The target was an HPr family phosphocarrier protein from a Clostridiaceae bacterium.

Target sequence: MQRCQILLSSIERVKNFVRLVNQYPGQISIVSGPYVVDAKSIMGIFSLNLNEPVTVEMRDDVPAELMERLAPFSICQNNPDQQA

Starting minibinder sequence: PSPEEIFLILEKQLEKLADVMSKKQLREFKRMFRDLAENHIDKVIELMRENGVPLELDAEVSDKSTVNLLSALVEYYIEINQ

Predicted complex (target, then binder):
């Protein structure tokens, strides 16, 4: 299982995220505190607090390519100059 | 503002997301909007103000305000229907 922390605080981010995850097979979830929603469900996404970072969980049947394409949504994870 | 006016404003915001939603998902959102506008209008107006969405149908609304309002409405709707 792979995890990535993202921020979905704008309509552009939400739309691009939904378009992206719907291109891939497998179980993709978003976790925010005690809540877990299907990342492919836009209504589920809106049930979360989108002003805070959320965690995308990708099961092993999700192509590893998706993790790299989530970089634009990530707070800090796709930037190599964050070497701390 | 009337429930009908509020519903139309909410529907206009939802259309910004139509290209990533199925027709079924759009209908579910609109049904929620109608219930909120008819039965919880004071709360909807409060949430619209808090999230920067004017009470005028033809006003321009930022994409960030649209997301924040929709999220607040979905959260409230879940709360009142549990």
């Amino acid at each position: 299982m792979q995890r990535c922390q993202i921020l979905l605080s704008s309509i552009e981010r939400v739309k691009n995220f939904v378009r992206l995850v719907n291109q891939y097979p497998g179980q993709i979830s978003i976790v925010s505190g005690p809540y877990v929603v299907d990342a492919k469900s836009i209504m589920g996404i809106f049930s979360l607090n989108l002003n805070e970072p959320v965690t995308v969980e990708m099961r092993d049947d999700v192509p590893a390519e998706l993790m790299e394409r989530l970089a634009p949504f990530s707070i800090c994870q796709n930037n190599p100059d964050q070497q701390a | 503002p009337s429930p009908e006016e509020i519903f139309l404003i909410l529907e206009k915001q939802l259309e910004k997301l139509a290209d990533v939603m199925s027709k079924k998902q759009l209908r579910e959102f609109k049904r929620m909007f109608r219930d909120l506008a008819e039965n919880h209008i004071d709360k909807v107006i409060e949430l619209m103000r808090e999230n920067g969405v004017p009470l005028e149908l033809d006003a321009e609304v930022s994409d960030k305000s649209t997301v924040n309002l929709l999220s607040a409405l979905v959260e409230y709707y879940i709360e009142i229907n549990q």

All structures and binding effects described here were predicted by computation, and none was measured.

## Mutant 1: T66A

T66, in the binder's third helix, lay against target I11. Replacing it with alanine made no appreciable computed difference, and the parent sequence was kept. A66 still reached I11, suggesting that the threonine hydroxyl contributed little.

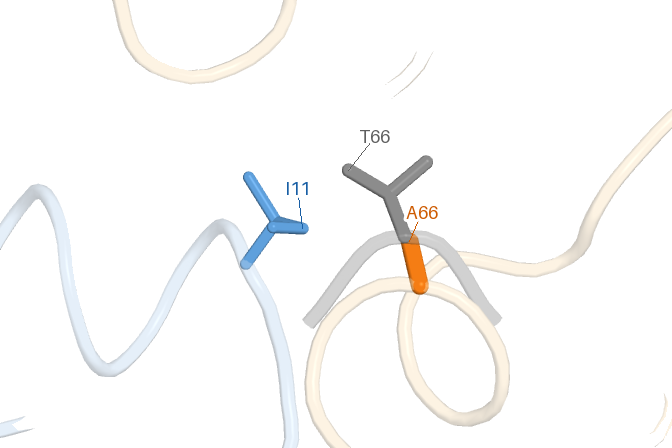
T66A beside target I11, with the old side chain in gray, the new one in orange and target residues in blue. Only one of the repeated predictions is pictured each time, with dashes for its possible hydrogen bonds; the text counts only contacts that most of the models share.

## Mutant 2: K16L

K16, in the binder's first helix, made a backbone hydrogen bond to target K15. The leucine mutant outperformed in silico and became the parent sequence. The bond persisted, while binder V20, D63 and V67 gained contacts with target I42, S10 and S9, respectively. Removing a positive charge near target K15 may have helped.

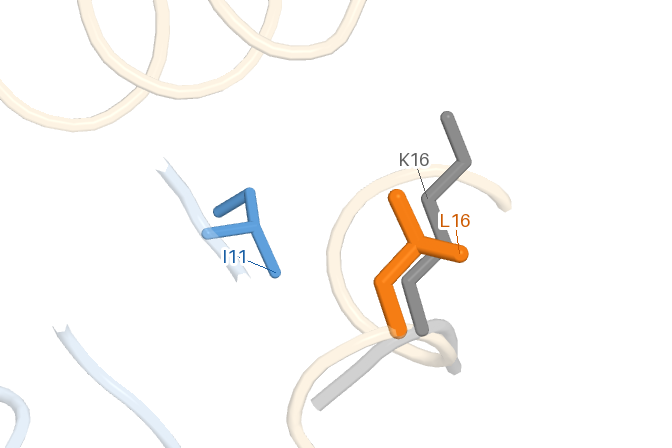
K16L beside target I11.

## Mutant 3: L55D

L55 lay in a binder loop without persistent target contact. Aspartate was computed to be neutral and was not adopted. It also stayed clear of the target, which probably explains the tolerance, although binder V20 lost contact with target I42.

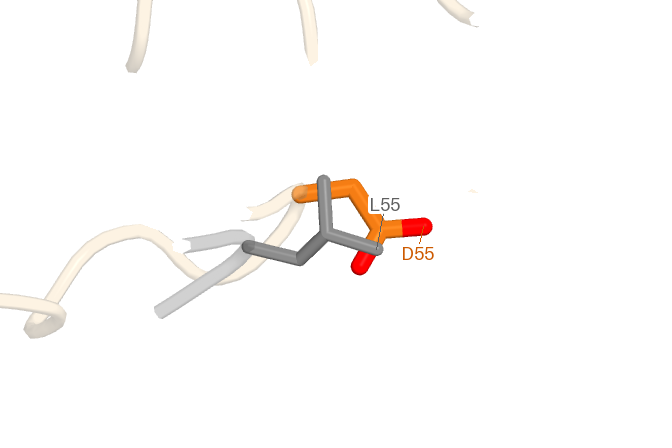
L55D, with no target residue near enough to be drawn.

## Mutant 4: L16I+E28M

Binder L16 made the backbone bond to target K15, and E28, in the second helix, grazed target M43. Together the substitutions were disfavored by the calculation and were discarded. I16 kept the bond and reached target I11, and M28 packed against M43, while binder V20 lost target I42. These contacts did not clearly explain the decline, and neither substitution could be singled out.

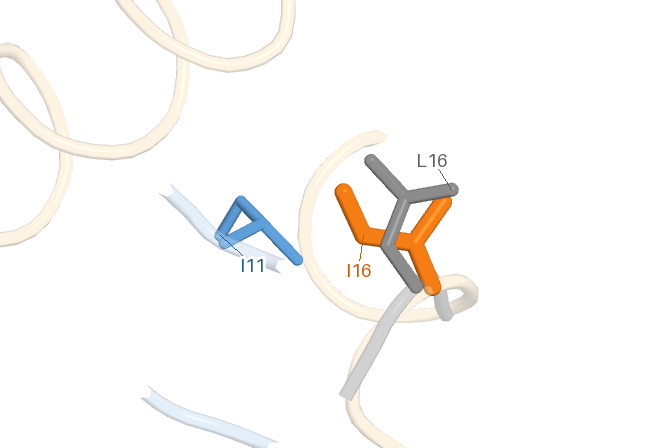
L16I beside target I11.

## Mutant 5: D63S

D63, in the binder's third helix, touched target S10 and I11 and hydrogen-bonded to the I11 backbone. With serine, the modelled interface improved, and the substitution was carried forward. S63 kept the bond and the S10 contact. Binder L16 and M32 gained target I11 and M43, respectively, while V20 lost target I42. Serine plausibly supplied the same bond without placing a negative charge near target E12.

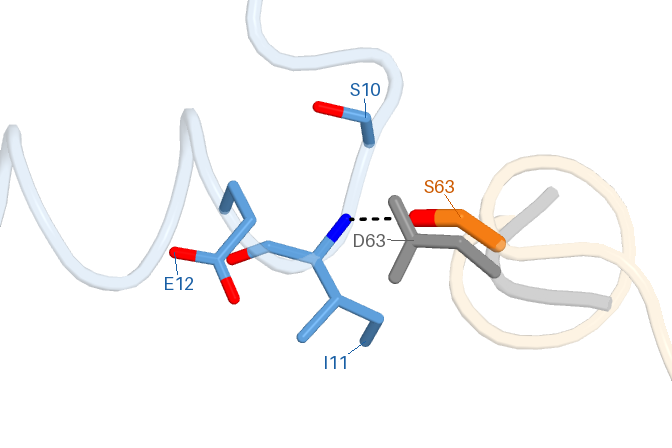
D63S with target S10, I11 and E12.

## Mutant 6: E75Q

E75, further along the third helix, only brushed target F46 and S47. Glutamine was computed to be favorable and joined the parent sequence. Q75 rested against S47 and hydrogen-bonded to the backbone of target L48. Unlike a carboxylate, an amide can donate a hydrogen bond to a backbone carbonyl, which may account for the gain.

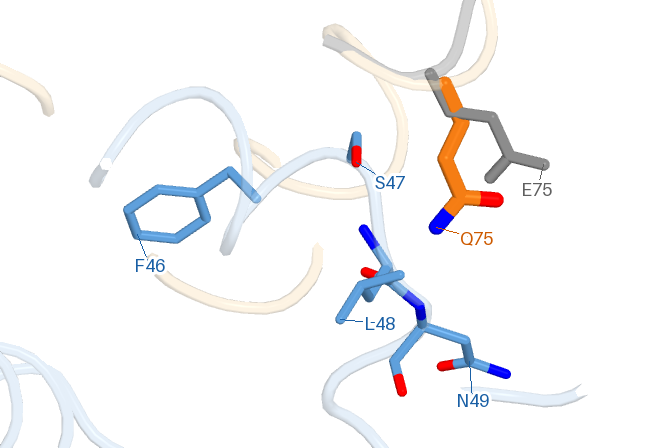
E75Q with target F46, S47, L48 and N49.

## Mutant 7: L17G

L17, in the binder's first helix, was nestled among target I11, K15, I42 and F46. The glycine mutant was expected to be a far weaker binder and was set aside. G17 scarcely reached the target, and binder L16 and S63 both lost contact with I11. The substitution probably left a hydrophobic cavity unfilled, and glycine may also have loosened the helix.

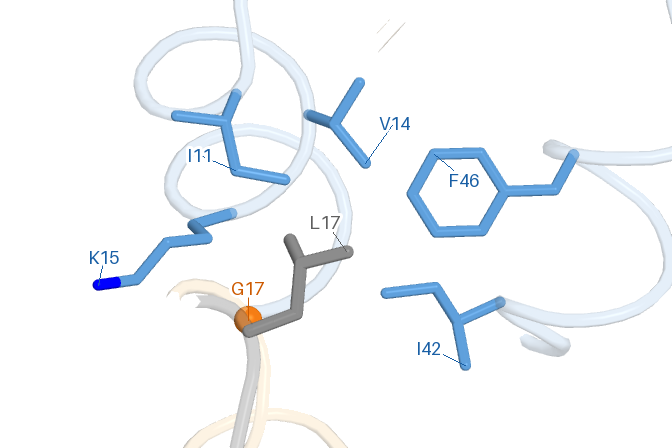
L17G with target I11, V14, K15, I42 and F46.

## Mutant 8: Q75H

Binder Q75 lay against target S47 and bonded to the L48 backbone. Histidine underperformed in silico, so glutamine stayed. H75 touched target Y35 and bonded to the S47 backbone instead. Binder S71 gained packing with target F46, while S63 lost target S10. The rigid ring seemed unable to reproduce the bond to L48.

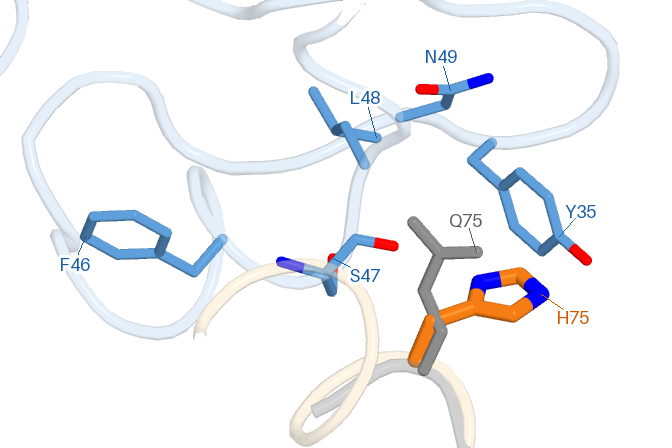
Q75H with target Y35, F46, S47, L48 and N49.

## Mutant 9: Q75N

Asparagine shortened the binder side chain that reached target S47 and L48 while preserving its amide. The modelled interface deteriorated, and the parent sequence was retained. N75 bonded to the backbone of S47 rather than L48. Binder E28 gained target M43, and S63 lost target I11. An amide alone was apparently insufficient without glutamine's reach.

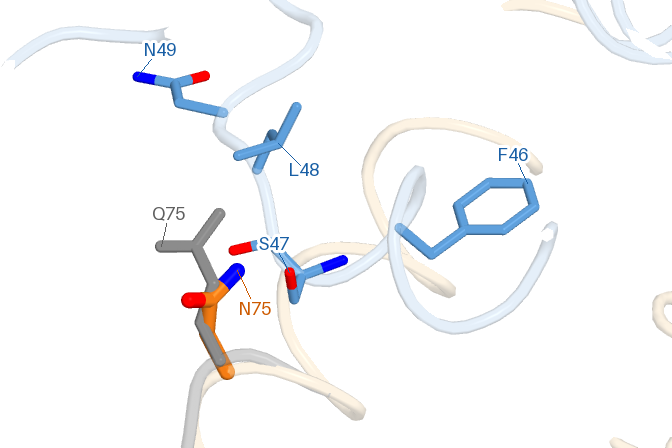
Q75N with target F46, S47, L48 and N49.

## Mutant 10: F29L

F29, in the binder's second helix, packed against target M43. Leucine left the predicted binding essentially unchanged and was not carried forward. L29 maintained the contact, suggesting that an aliphatic side chain could serve here as well as an aromatic ring.

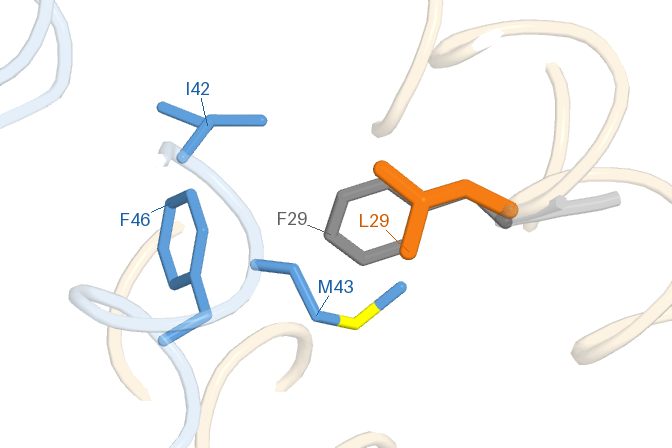
F29L with target I42, M43 and F46.

## Mutant 11: L17R+D19S

Binder L17 sat among target I11, K15, I42 and F46, while D19, in the following loop, formed salt bridges with target K15 and R19. The double substitution was computed to be highly unfavorable and was dropped. No reliable binding pose emerged. Introducing charge into a hydrophobic site and removing the salt bridges could each have been costly, but their effects were not separated.

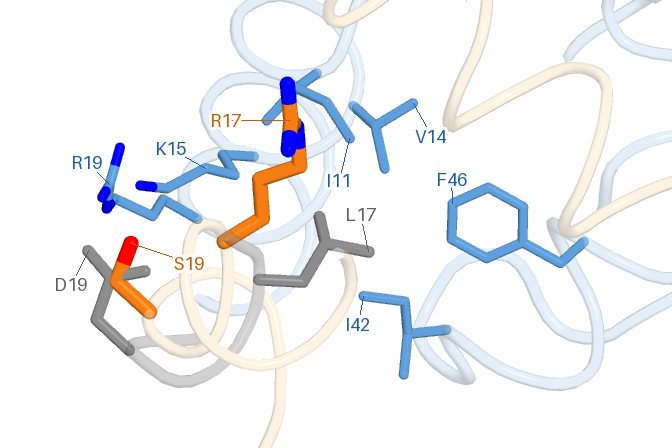
L17R+D19S, laid onto the earlier design's pose, with target I11, V14, K15, R19, I42 and F46.

## Mutant 12: S63Y

Binder S63 lay against target S10 and I11 and bonded to the I11 backbone. The calculation strongly disfavored tyrosine, and serine was kept. The mutant could not be placed on the target with confidence. A large ring probably could not fit where a short side chain had approached the backbone so closely.

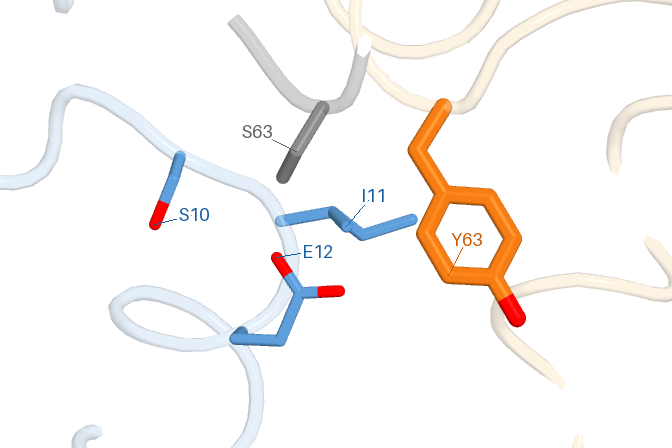
S63Y with target S10, I11 and E12.

## Mutant 13: S63V

Valine replaced the same binder serine, the contact for target S10 and I11, with a small, branched hydrophobic residue. This mutant underperformed by a wide margin in silico and was discarded. V63 touched I11 but lost both S10 and the hydrogen bond. The position therefore appeared to need a compact hydrogen-bonding group, which aspartate and serine both offered.

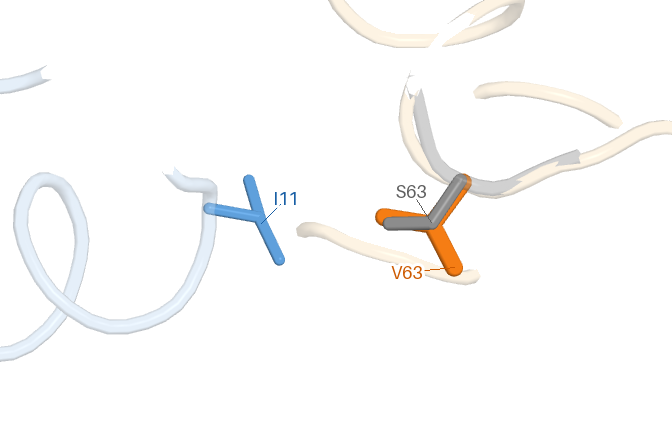
S63V beside target I11, with the old binder laid onto the new pose.

## Mutant 14: Q75L

Leucine removed the amide of binder Q75, which packed against target S47 and bonded to the L48 backbone. A weaker binder was expected, and the substitution was not adopted. L75 preserved the packing but not the bond. Of the residues tried here, only glutamine bonded to L48, a likely basis for its advantage.

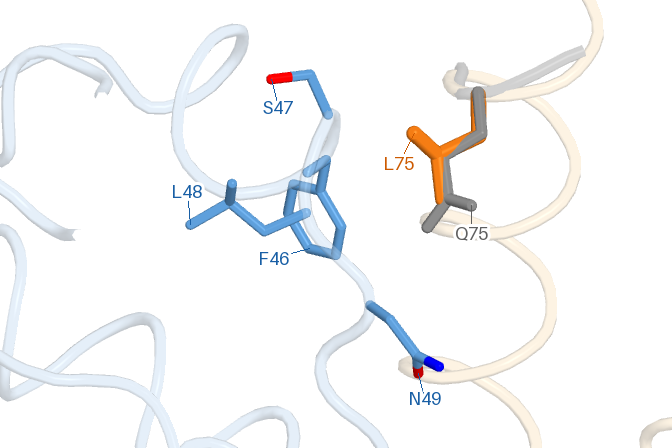
Q75L with target F46, S47, L48 and N49.

## Mutant 15: L17K

Lysine alone replaced binder L17 amid target I11, K15, I42 and F46. The modelled interface deteriorated sharply, leaving the parent sequence in place. K17 touched only I11. Binder L16 and S63 lost their packing against I11, and L16 also lost its bond to K15. A positive charge was presumably ill suited to a hydrophobic site bordered by a target lysine.

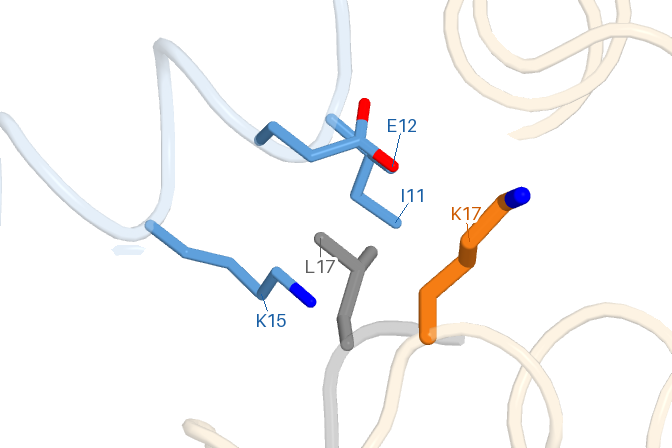
L17K with target I11, E12 and K15, with the old binder laid onto the new pose.

## Mutant 16: Q25E+K64E

Q25, in the binder's second helix, lightly touched target I42, and K64, in the third, hydrogen-bonded to target N51. The pair was favored by the calculation, and both substitutions entered the parent sequence. E25 bonded to the I42 backbone, whereas E64 gave up N51 and merely skimmed target S9. Binder F29 and V67 gained target I42 and F46, respectively, and Q75 bonded to target N49. A carboxylate suits an exposed backbone NH, and target K40 lay nearby, but the benefit could not be assigned to either substitution alone.

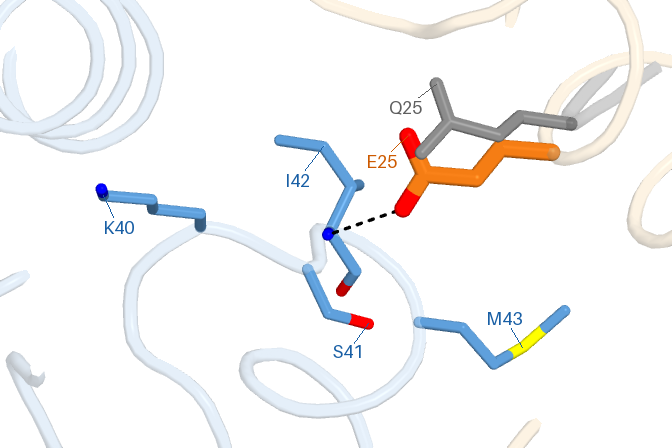
Q25E with target K40, S41, I42 and M43.

## Mutant 17: L16F

Binder L16 touched target I11 and made the backbone bond to K15. Phenylalanine was computed to be unfavorable, so leucine remained. F16 kept the I11 contact but lost the bond, perhaps because its bulkier ring shifted the backbone.

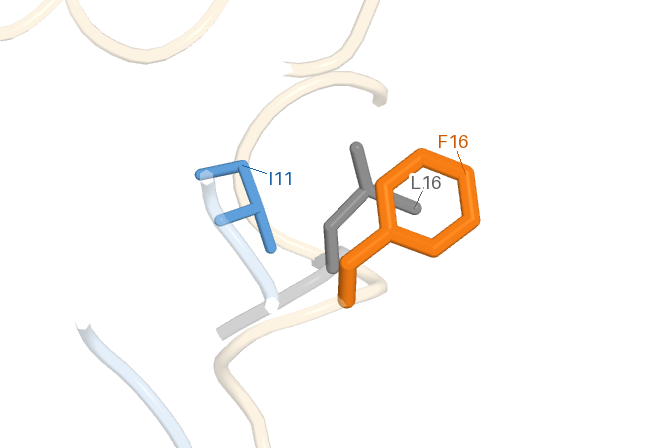
L16F beside target I11.

## Mutant 18: N68S

N68, in the binder's third helix, made marginal contact with target N51. The serine mutant performed on a par with the parent sequence in silico and was not retained. S68 hydrogen-bonded to N51, and binder M32 and I78 gained target M43 and S47, respectively. Binder Q75 lost its bond to target N49, which may have offset these gains.

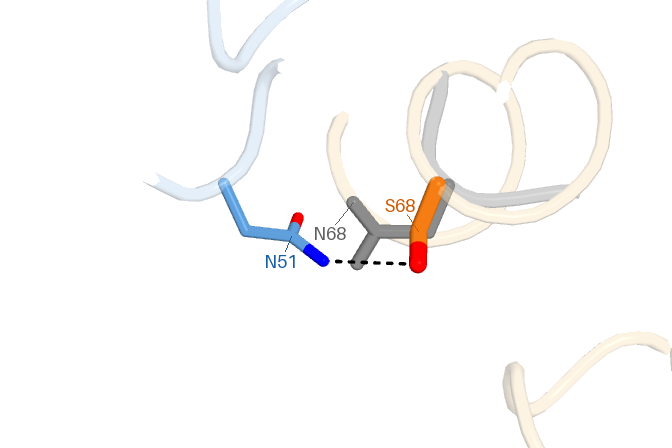
N68S beside target N51.

## Mutant 19: V20L+F29H

Binder V20, in the loop after the first helix, lay against target K15, V18 and R19, while F29 covered target I42 and M43. This mutant was expected to be a weaker binder and was not taken forward. L20 retained only K15, and H29 only M43. Binder E25 lost its bond to target I42, and V67 lost target F46. Poorer fit of the larger leucine or the polarity of histidine could have been responsible.

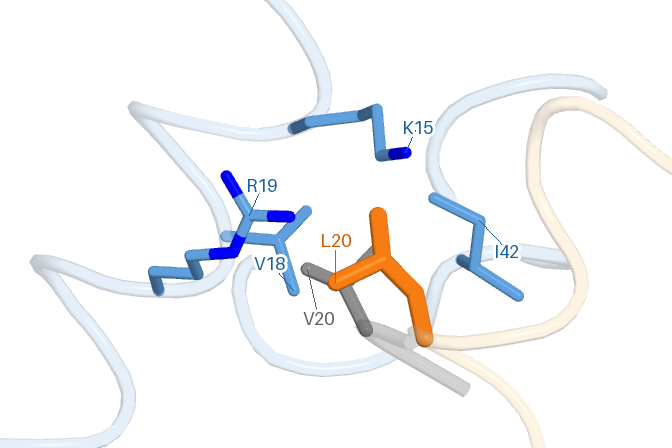
V20L with target K15, V18, R19 and I42.

## The final design and the target's preferences

The best design carried K16L+Q25E+D63S+K64E+E75Q. It far outperformed the starting sequence in silico, and its interface was predicted with confidence.

Final sequence: PSPEEIFLILEKQLELLADVMSKKELREFKRMFRDLAENHIDKVIELMRENGVPLELDAEVSSESTVNLLSALVQYYIEINQ

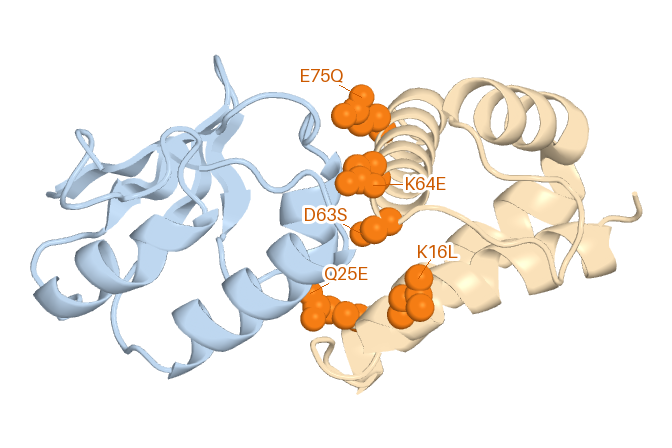
The final complex, with the target in pale blue, the binder in pale orange and side chains that differ from the start as orange spheres.

The predictions favored a hydrophobic center over target I11, I42, M43 and F46. Binder L17 was central to it, with glycine or lysine there proving very costly. Binder M21, F29, V67, L70 and V74 supplied the surrounding packing, though only F29 among these was varied. At binder position 16, leucine was preferred to lysine or phenylalanine.

Around this center, the predictions favored polar side chains of the right length to bond to the target's backbone. Binder position 63 called for a compact hydrogen-bonding residue, with serine preferred to aspartate and both valine and tyrosine to be avoided. Position 75 called for glutamine, which reached target S47, L48 and N49, over glutamate, histidine, asparagine or leucine. Binder S71 bonded to the same stretch of target backbone but was never varied.

E25 with E64 was favored as a pair, and the modelled interface retained binder D19 and V20 against target K15 and R19, although none of these four was tested alone. Binder positions 55, 66 and 68 tolerated the substitutions tried, as position 29 tolerated leucine. Overall, the predictions favored keeping the hydrophobic site filled and uncharged while preserving the backbone hydrogen bonds at its edges.